Editing a nanobody against a Cupin 2 barrel protein

The target is a Cupin 2 conserved barrel domain-containing protein from Pseudomonadota.

Target sequence: MLKEEFFAGLEADDFAPAVSIERPVGYAMGEHQHDFDARALIIAGQITLQVAGIATTYSVGDVFRLAAGTPHHESAGPDGVTFLSGRRTQAV

Starting nanobody sequence: EVQLLESGGGEVQPGGSLRLSCAASGFTFSANAMSWYRQAPGKQREWVSTITKKDRAYYAESVKGRFTISRDNAKNTLYLQMSSLRAEDTAVYYCAKKKSPGGFSDDEKYFYWGQGTLVTVKP

Co-folded model of the target and the binder:
Amino acid sequence: MLKEEFFAGLEADDFAPAVSIERPVGYAMGEHQHDFDARALIIAGQITLQVAGIATTYSVGDVFRLAAGTPHHESAGPDGVTFLSGRRTQAV
Amino acid sequence: EVQLLESGGGEVQPGGSLRLSCAASGFTFSANAMSWYRQAPGKQREWVSTITKKDRAYYAESVKGRFTISRDNAKNTLYLQMSSLRAEDTAVYYCAKKKSPGGFSDDEKYFYWGQGTLVTVKP
């Protein structure tokens, strides 16, 4: 997905403006969850998310999507990861 | 029932102009972001432009400065003004909206699509 298309989608769905997030090589975080919806475009490296026992690796141009309250693990790939992250707090 | 009907496609010389229209019904038009996509023969469908419910416009780099997205909420109509057309702009153009505005996913399977209108830029 292109950056401009990603930004248009964030605004269209009432997400906050994206922020750049970097994670180094060796980054891993055990099971956790957020109180917000996340939508993120990978712009460098890779990230692996494990959700409900299923691991998915996201690379440059991929978008990952996590609903608020979704338990997950995450780890950066062999070159780390950089992604543009949008958050949306649900109104109800 | 959601309906999206594109019109205004045709043949044009390089450097020419066309205006595409998309007549919309079956939903609250002004409460939805609206998009244009295009598909050239043998290629994947690509994003062209989006107008948000606040009337902010976003464009693919390949069309920025040449295409203008707009809409008329009173007429439930989306527009794409195309100028300085090139051979690479030859495609079927689709208007699209998300099935559920503010939904979790932006995957194409969660969009309504029109039937498309063909734009041909002659060599």

All structures and changes in binding here are computed predictions, not measurements.

The first design makes the edit p.Lys98Leu in CDR3 of the starting binder, the initial baseline. Lys98 rests against target Asp13 and forms a salt bridge with it, while lying near the like charge of target Arg39. Relative to the baseline, the edit is predicted to strongly disfavor complex formation. No reliable pose emerges, probably because leucine cannot pair with an acid, and Lys98 stays.

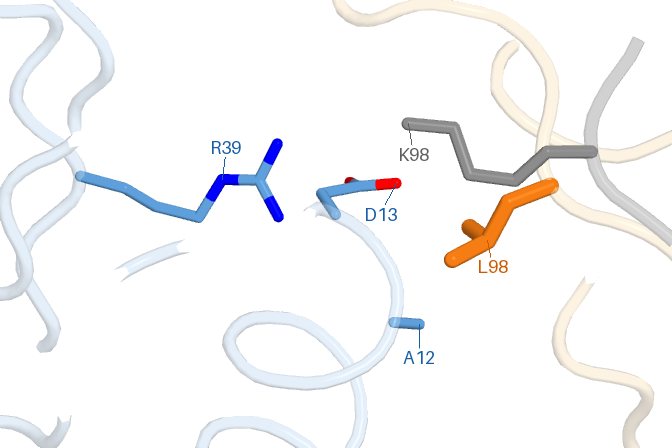
The p.Lys98Leu site, with the old side chain gray, the new one orange, and target Ala12, Asp13 and Arg39 blue. Here and below, any dashes link polar atoms that lie close in one sampled model; the text goes by what most predictions agree on, which may be fewer bonds.

The edit p.Lys98Asp reverses the charge at the same position, near target Asp13 and Arg39. This variant is predicted to bind far worse and is dropped. Its placement is uncertain, but any attraction to Arg39 seems a poor trade for setting an acid beside Asp13.

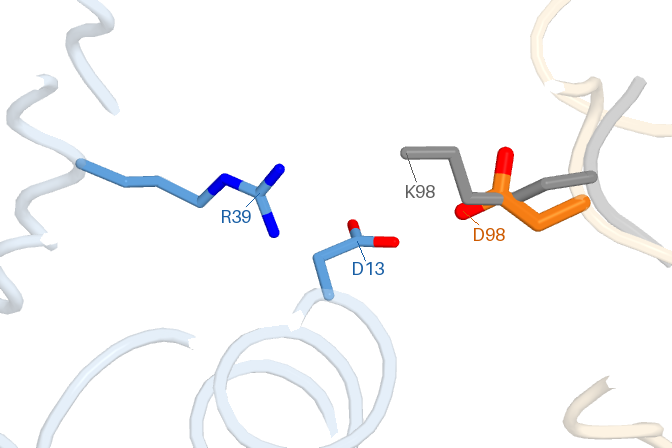
The p.Lys98Asp variant laid onto the earlier pose, with target Asp13 and Arg39.

In CDR2, p.Tyr58Asn replaces a ring that lies against Phe7, Ala8 and Glu11 of the target helix and hydrogen bonds to Glu11. Compared with the baseline, this binder shows little change in predicted affinity, so Tyr58 stays. Asn58 keeps the Ala8 contact and the hydrogen bond. Neighboring contacts shift, with binder Trp47 meeting target Ala8 and binder Thr52 meeting target Ala12, which may offset the missing ring.

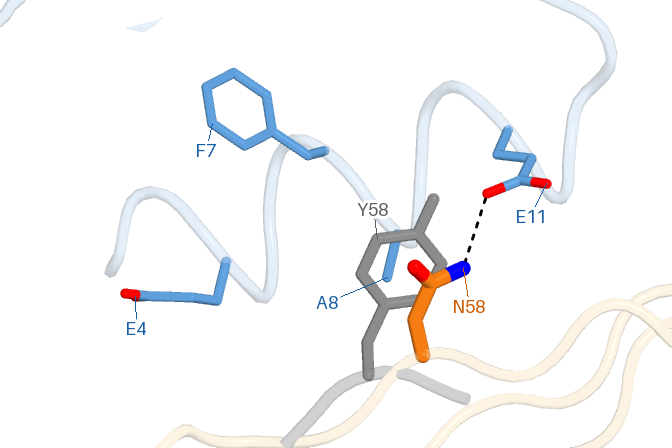
The p.Tyr58Asn site with target Glu4, Phe7, Ala8 and Glu11.

The edit p.Lys98Ala trims the partner of target Asp13 to a methyl group. It makes the nanobody bind far worse in the prediction and is dropped. Again there is no dependable pose. Since even a small side chain fails, the lost salt bridge is a likelier cause than crowding.

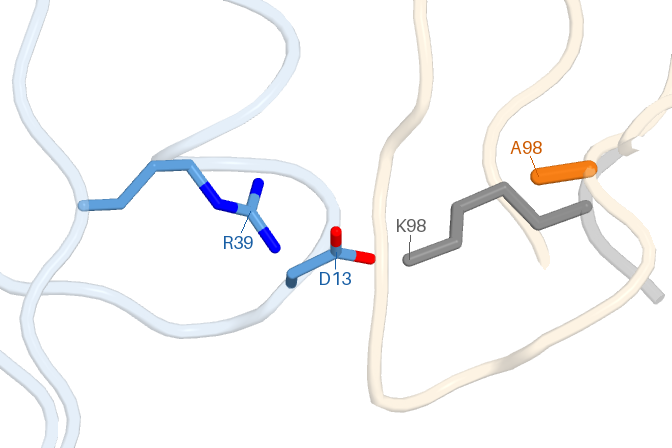
The p.Lys98Ala site with target Asp13 and Arg39.

In CDR3, p.Gly102Tyr adds a ring where the glycine backbone hydrogen bonds to target Asp13 and Arg88. The edit is predicted to disfavor complex formation, and Gly102 stays. Tyr102 leans on Arg88 but loses those bonds, and binder Phe104 loses contacts with target Arg39, Arg65 and Leu66. The loop appears to rearrange around the ring, at a cost that new contacts from binder Pro101 do not repay.

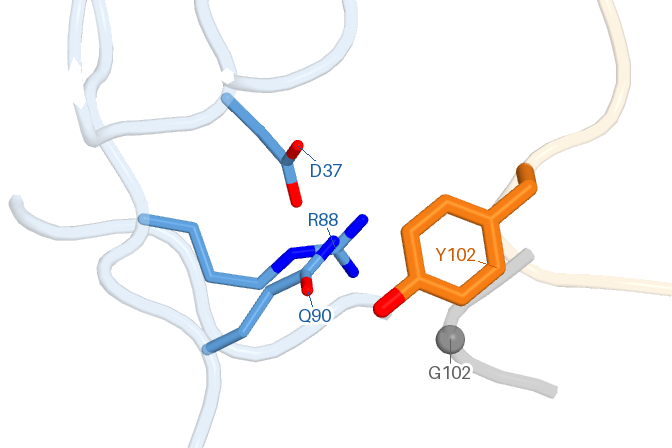
The p.Gly102Tyr site, with the old binder laid onto the new pose, and target Asp37, Arg88 and Gln90.

The edit p.Lys54Arg changes a CDR2 lysine that has no lasting contact with the target. The variant is predicted to bind better and becomes the baseline. Arg54 forms salt bridges with target Glu11 and Asp14 and hydrogen bonds to the Glu11 backbone. Its broad guanidinium group probably spans these acids as lysine cannot, outweighing the hydrogen bonds to Glu11 that binder Thr52 and Tyr58 give up.

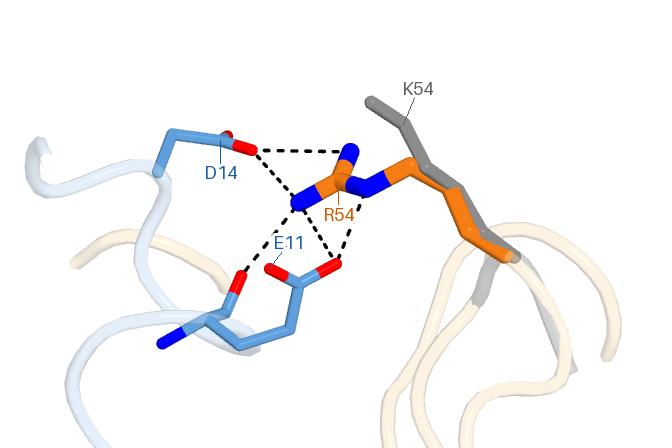
The p.Lys54Arg site with target Glu11 and Asp14.

The next design combines p.Arg54Tyr and p.Lys98Tyr, replacing the partner of target Glu11 and Asp14 and the partner of target Asp13. This binder shows a large loss of predicted affinity and is set aside. It cannot be placed reliably. Losing positive charge against an acidic patch is the likely cause, though neither edit's share can be separated.

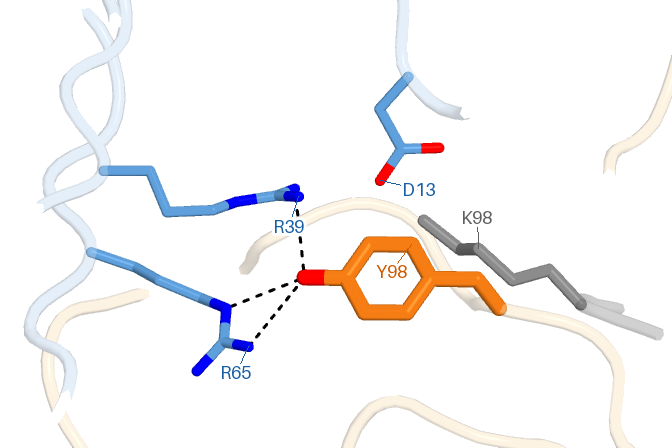
The p.Lys98Tyr site with target Asp13, Arg39 and Arg65.

In CDR3, p.Gly102Arg comes with p.Phe104Tyr. Gly102 bonds through its backbone to target Asp13 and Arg88, while Phe104 does so to target Arg39 and lies against target Arg65, Leu66 and Ala67. Together the edits make the nanobody bind worse in the prediction, and neither is kept. Arg102 reaches the backbone of target Thr89 but loses the glycine's bonds and sits by the positive Arg88. Tyr104 engages only Arg65. Repulsion and poorer packing may both contribute.

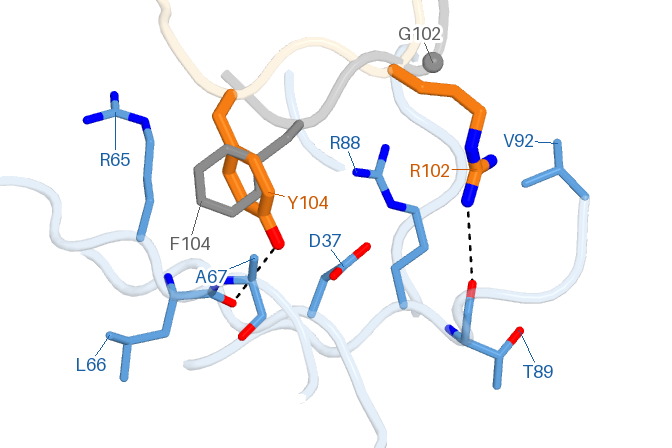
The p.Gly102Arg and p.Phe104Tyr sites with target Arg65, Leu66, Ala67, Arg88 and Thr89.

Further along CDR3, p.Ser105Gln is paired with p.Glu108Arg. Ser105 only grazes target Arg39 and Arg65, and Glu108 has no stable partner on the target. Relative to the baseline, the pair is predicted to favor complex formation, and both edits are carried forward. Arg108 forms a salt bridge with target Glu5, while Gln105 makes no lasting contact. Binder Phe104 gains packing against target Asp37, and binder Asp106 against target Arg65. The charge reversal plausibly suits the acidic helix, but neither edit is tested alone.

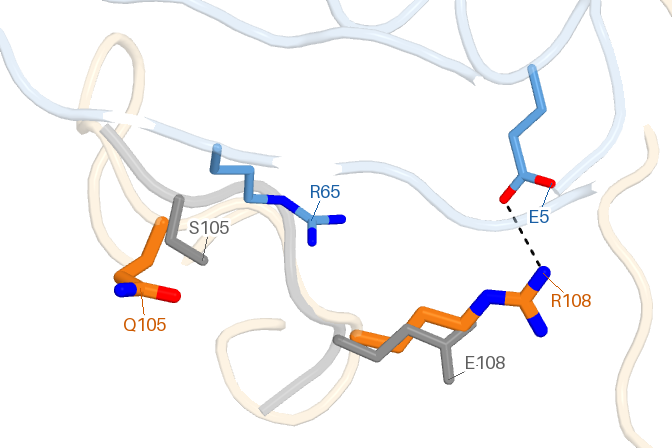
The p.Ser105Gln and p.Glu108Arg sites with target Glu5 and Arg65.

In CDR2, p.Lys53Arg alters a residue that forms a salt bridge with target Asp14. The variant is predicted to bind about as well, so Lys53 stays. Arg53 keeps the bridge and bonds to the backbone of target Ala12, but binder Arg54 loses its bond to the backbone of target Glu11. The changes may cancel.

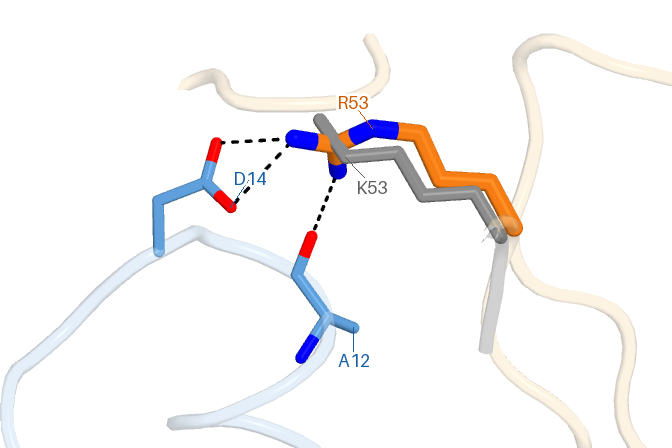
The p.Lys53Arg site with target Ala12 and Asp14.

The edit p.Gly103His adds a side chain where the CDR3 backbone hydrogen bonds to target Arg39. This binder shows essentially no change in computed affinity and is not adopted. The bond survives, and binder Gln105 gains one to target Arg65. The histidine ring finds no partner, which may explain its small effect.

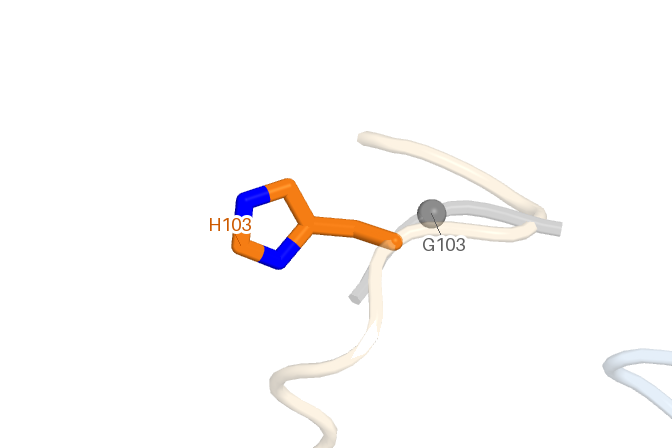
The p.Gly103His site, with no target residue close enough to draw.

In CDR1, p.Ala31Gly removes a methyl group from a residue with no persistent target contact. The edit leaves predicted binding about the same, and Ala31 stays. Glycine makes no contact either, as expected for a position outside the interface.

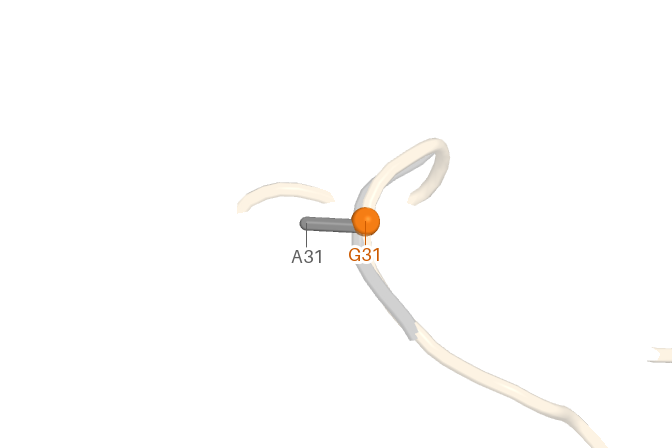
The p.Ala31Gly site, with no target residue near enough to show.

The edit p.Asp106Tyr replaces a CDR3 acid that touches target Arg39 and Arg65 and forms salt bridges with both. It is predicted to disfavor complex formation and is dropped. Tyr106 lies against both arginines and target Met1, but the bridges are gone, as is the backbone bond from binder Phe104 to Arg39. Packing apparently cannot replace charge pairing here.

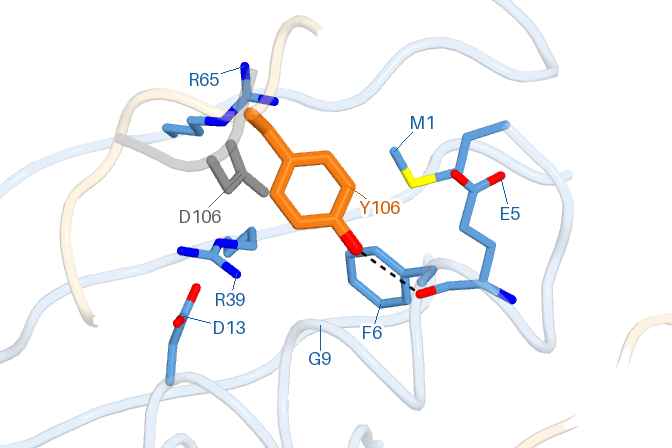
The p.Asp106Tyr site with target residues including Met1, Asp13, Arg39 and Arg65.

In CDR1, p.Ala33Gly removes a methyl group that rests on target Ala12. The variant is predicted to bind far worse, so Ala33 stays. Gly33 loses that contact, and no others change. So small a difference hardly explains so large an effect, though glycine may also loosen the loop.

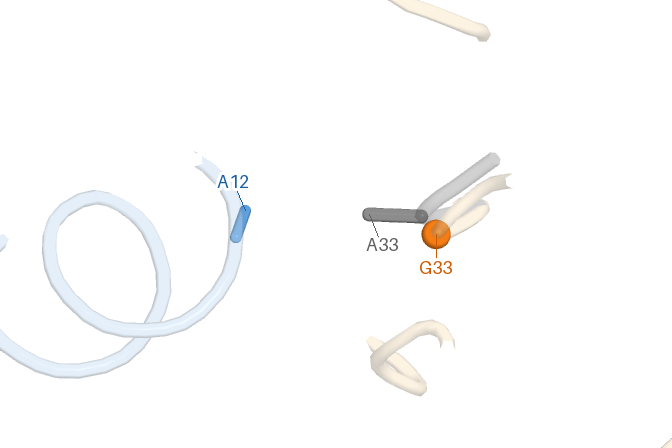
The p.Ala33Gly site with target Ala12.

Another design joins p.Arg54Met with p.Phe104Tyr. Arg54 bridges target Glu11 and Asp14, while Phe104 touches target Asp37, Arg65, Leu66 and Ala67 and bonds to target Arg39. This binder shows a large loss of predicted affinity and is discarded. Met54 merely brushes Glu11, and Tyr104 retains only Ala67. Both the lost salt bridges and an ill-fitting hydroxyl group could be responsible.

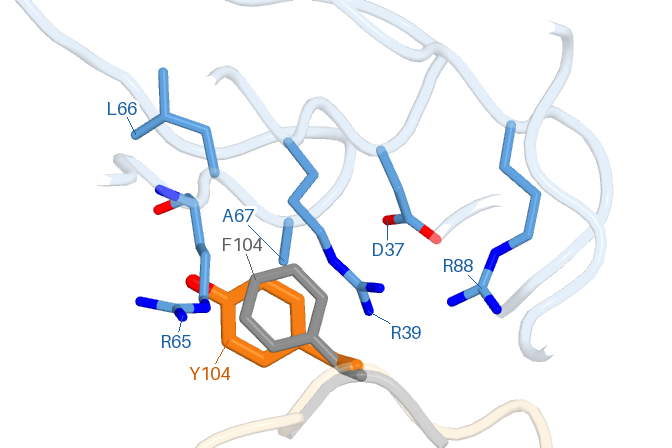
The p.Phe104Tyr site with target Asp37, Arg39, Arg65, Leu66, Ala67 and Arg88.

The edit p.Tyr58Phe takes the hydroxyl off the CDR2 ring that covers target Phe7, Ala8 and Glu11. The nanobody is predicted to bind much as before, and Tyr58 stays. Phe58 keeps the same contacts. The hydroxyl probably matters little because it no longer bonds to Glu11 in the baseline.

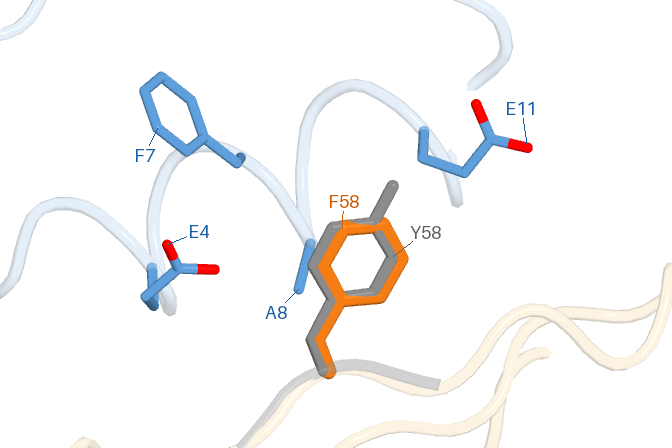
The p.Tyr58Phe site with target Glu4, Phe7, Ala8 and Glu11.

In CDR3, p.Phe104Leu puts a branched side chain in place of the ring that touches target Asp37, Arg65, Leu66 and Ala67. Relative to the baseline, the edit is predicted to favor complex formation, and it is kept. Leu104 gives up Asp37 but holds the other contacts and the backbone bond to target Arg39. Binder Gln105 gains a hydrogen bond to Arg65, binder Asp106 stops packing against it, and binder Arg56 settles against target Glu11. A smaller nonpolar group may fit this strand surface more comfortably.

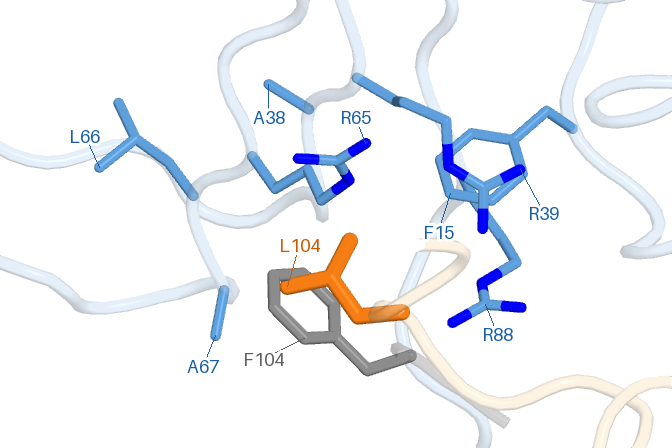
The p.Phe104Leu site with target Phe15, Ala38, Arg39, Arg65, Leu66 and Ala67.

The best design overall carries p.Lys54Arg, p.Phe104Leu, p.Ser105Gln and p.Glu108Arg. It is predicted to bind far better than the start, with a confidently modelled interface.

Final sequence: EVQLLESGGGEVQPGGSLRLSCAASGFTFSANAMSWYRQAPGKQREWVSTITKRDRAYYAESVKGRFTISRDNAKNTLYLQMSSLRAEDTAVYYCAKKKSPGGLQDDRKYFYWGQGTLVTVKP

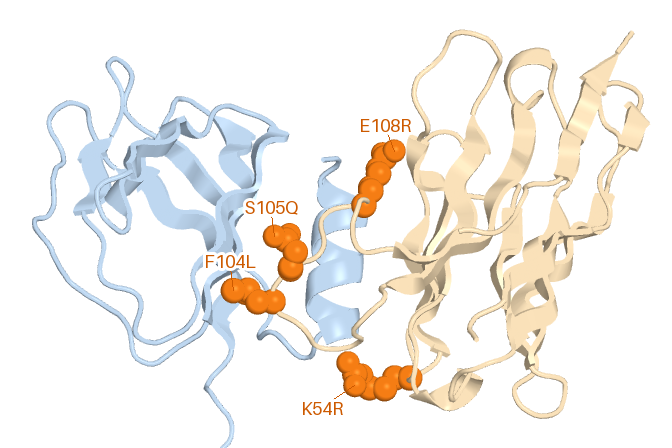
The final complex, with the target pale blue, the binder pale orange, and side chains that differ from the start as orange spheres.

The predictions favor a binder that meets the target's acidic Glu11, Asp13 and Asp14 with positive side chains: Lys98, arginine at 54, Arg56, and lysine or arginine at 53. Target Arg39 and Arg65 call for the opposite charge, supplied by binder Asp106. Along the target helix, binder Tyr37, Trp47, Thr50, Thr52 and Tyr58 provide the remaining contacts, and position 58 also accepts phenylalanine or asparagine.

In CDR3, the predictions favor glycine at 102 and leucine at 104, with the loop's backbone hydrogen bonds intact. Gln105 and Arg108 are favored as a pair, although the Arg108 salt bridge is not among the final contacts. Ala33 is also missing from those contacts, yet alanine is strongly preferred to glycine there. The changes to avoid are removing the binder's charges at 98 or 106 and adding bulk at 102. Uncharged residues at 54 and tyrosine at 104 also look unfavorable, though they appear only alongside other edits.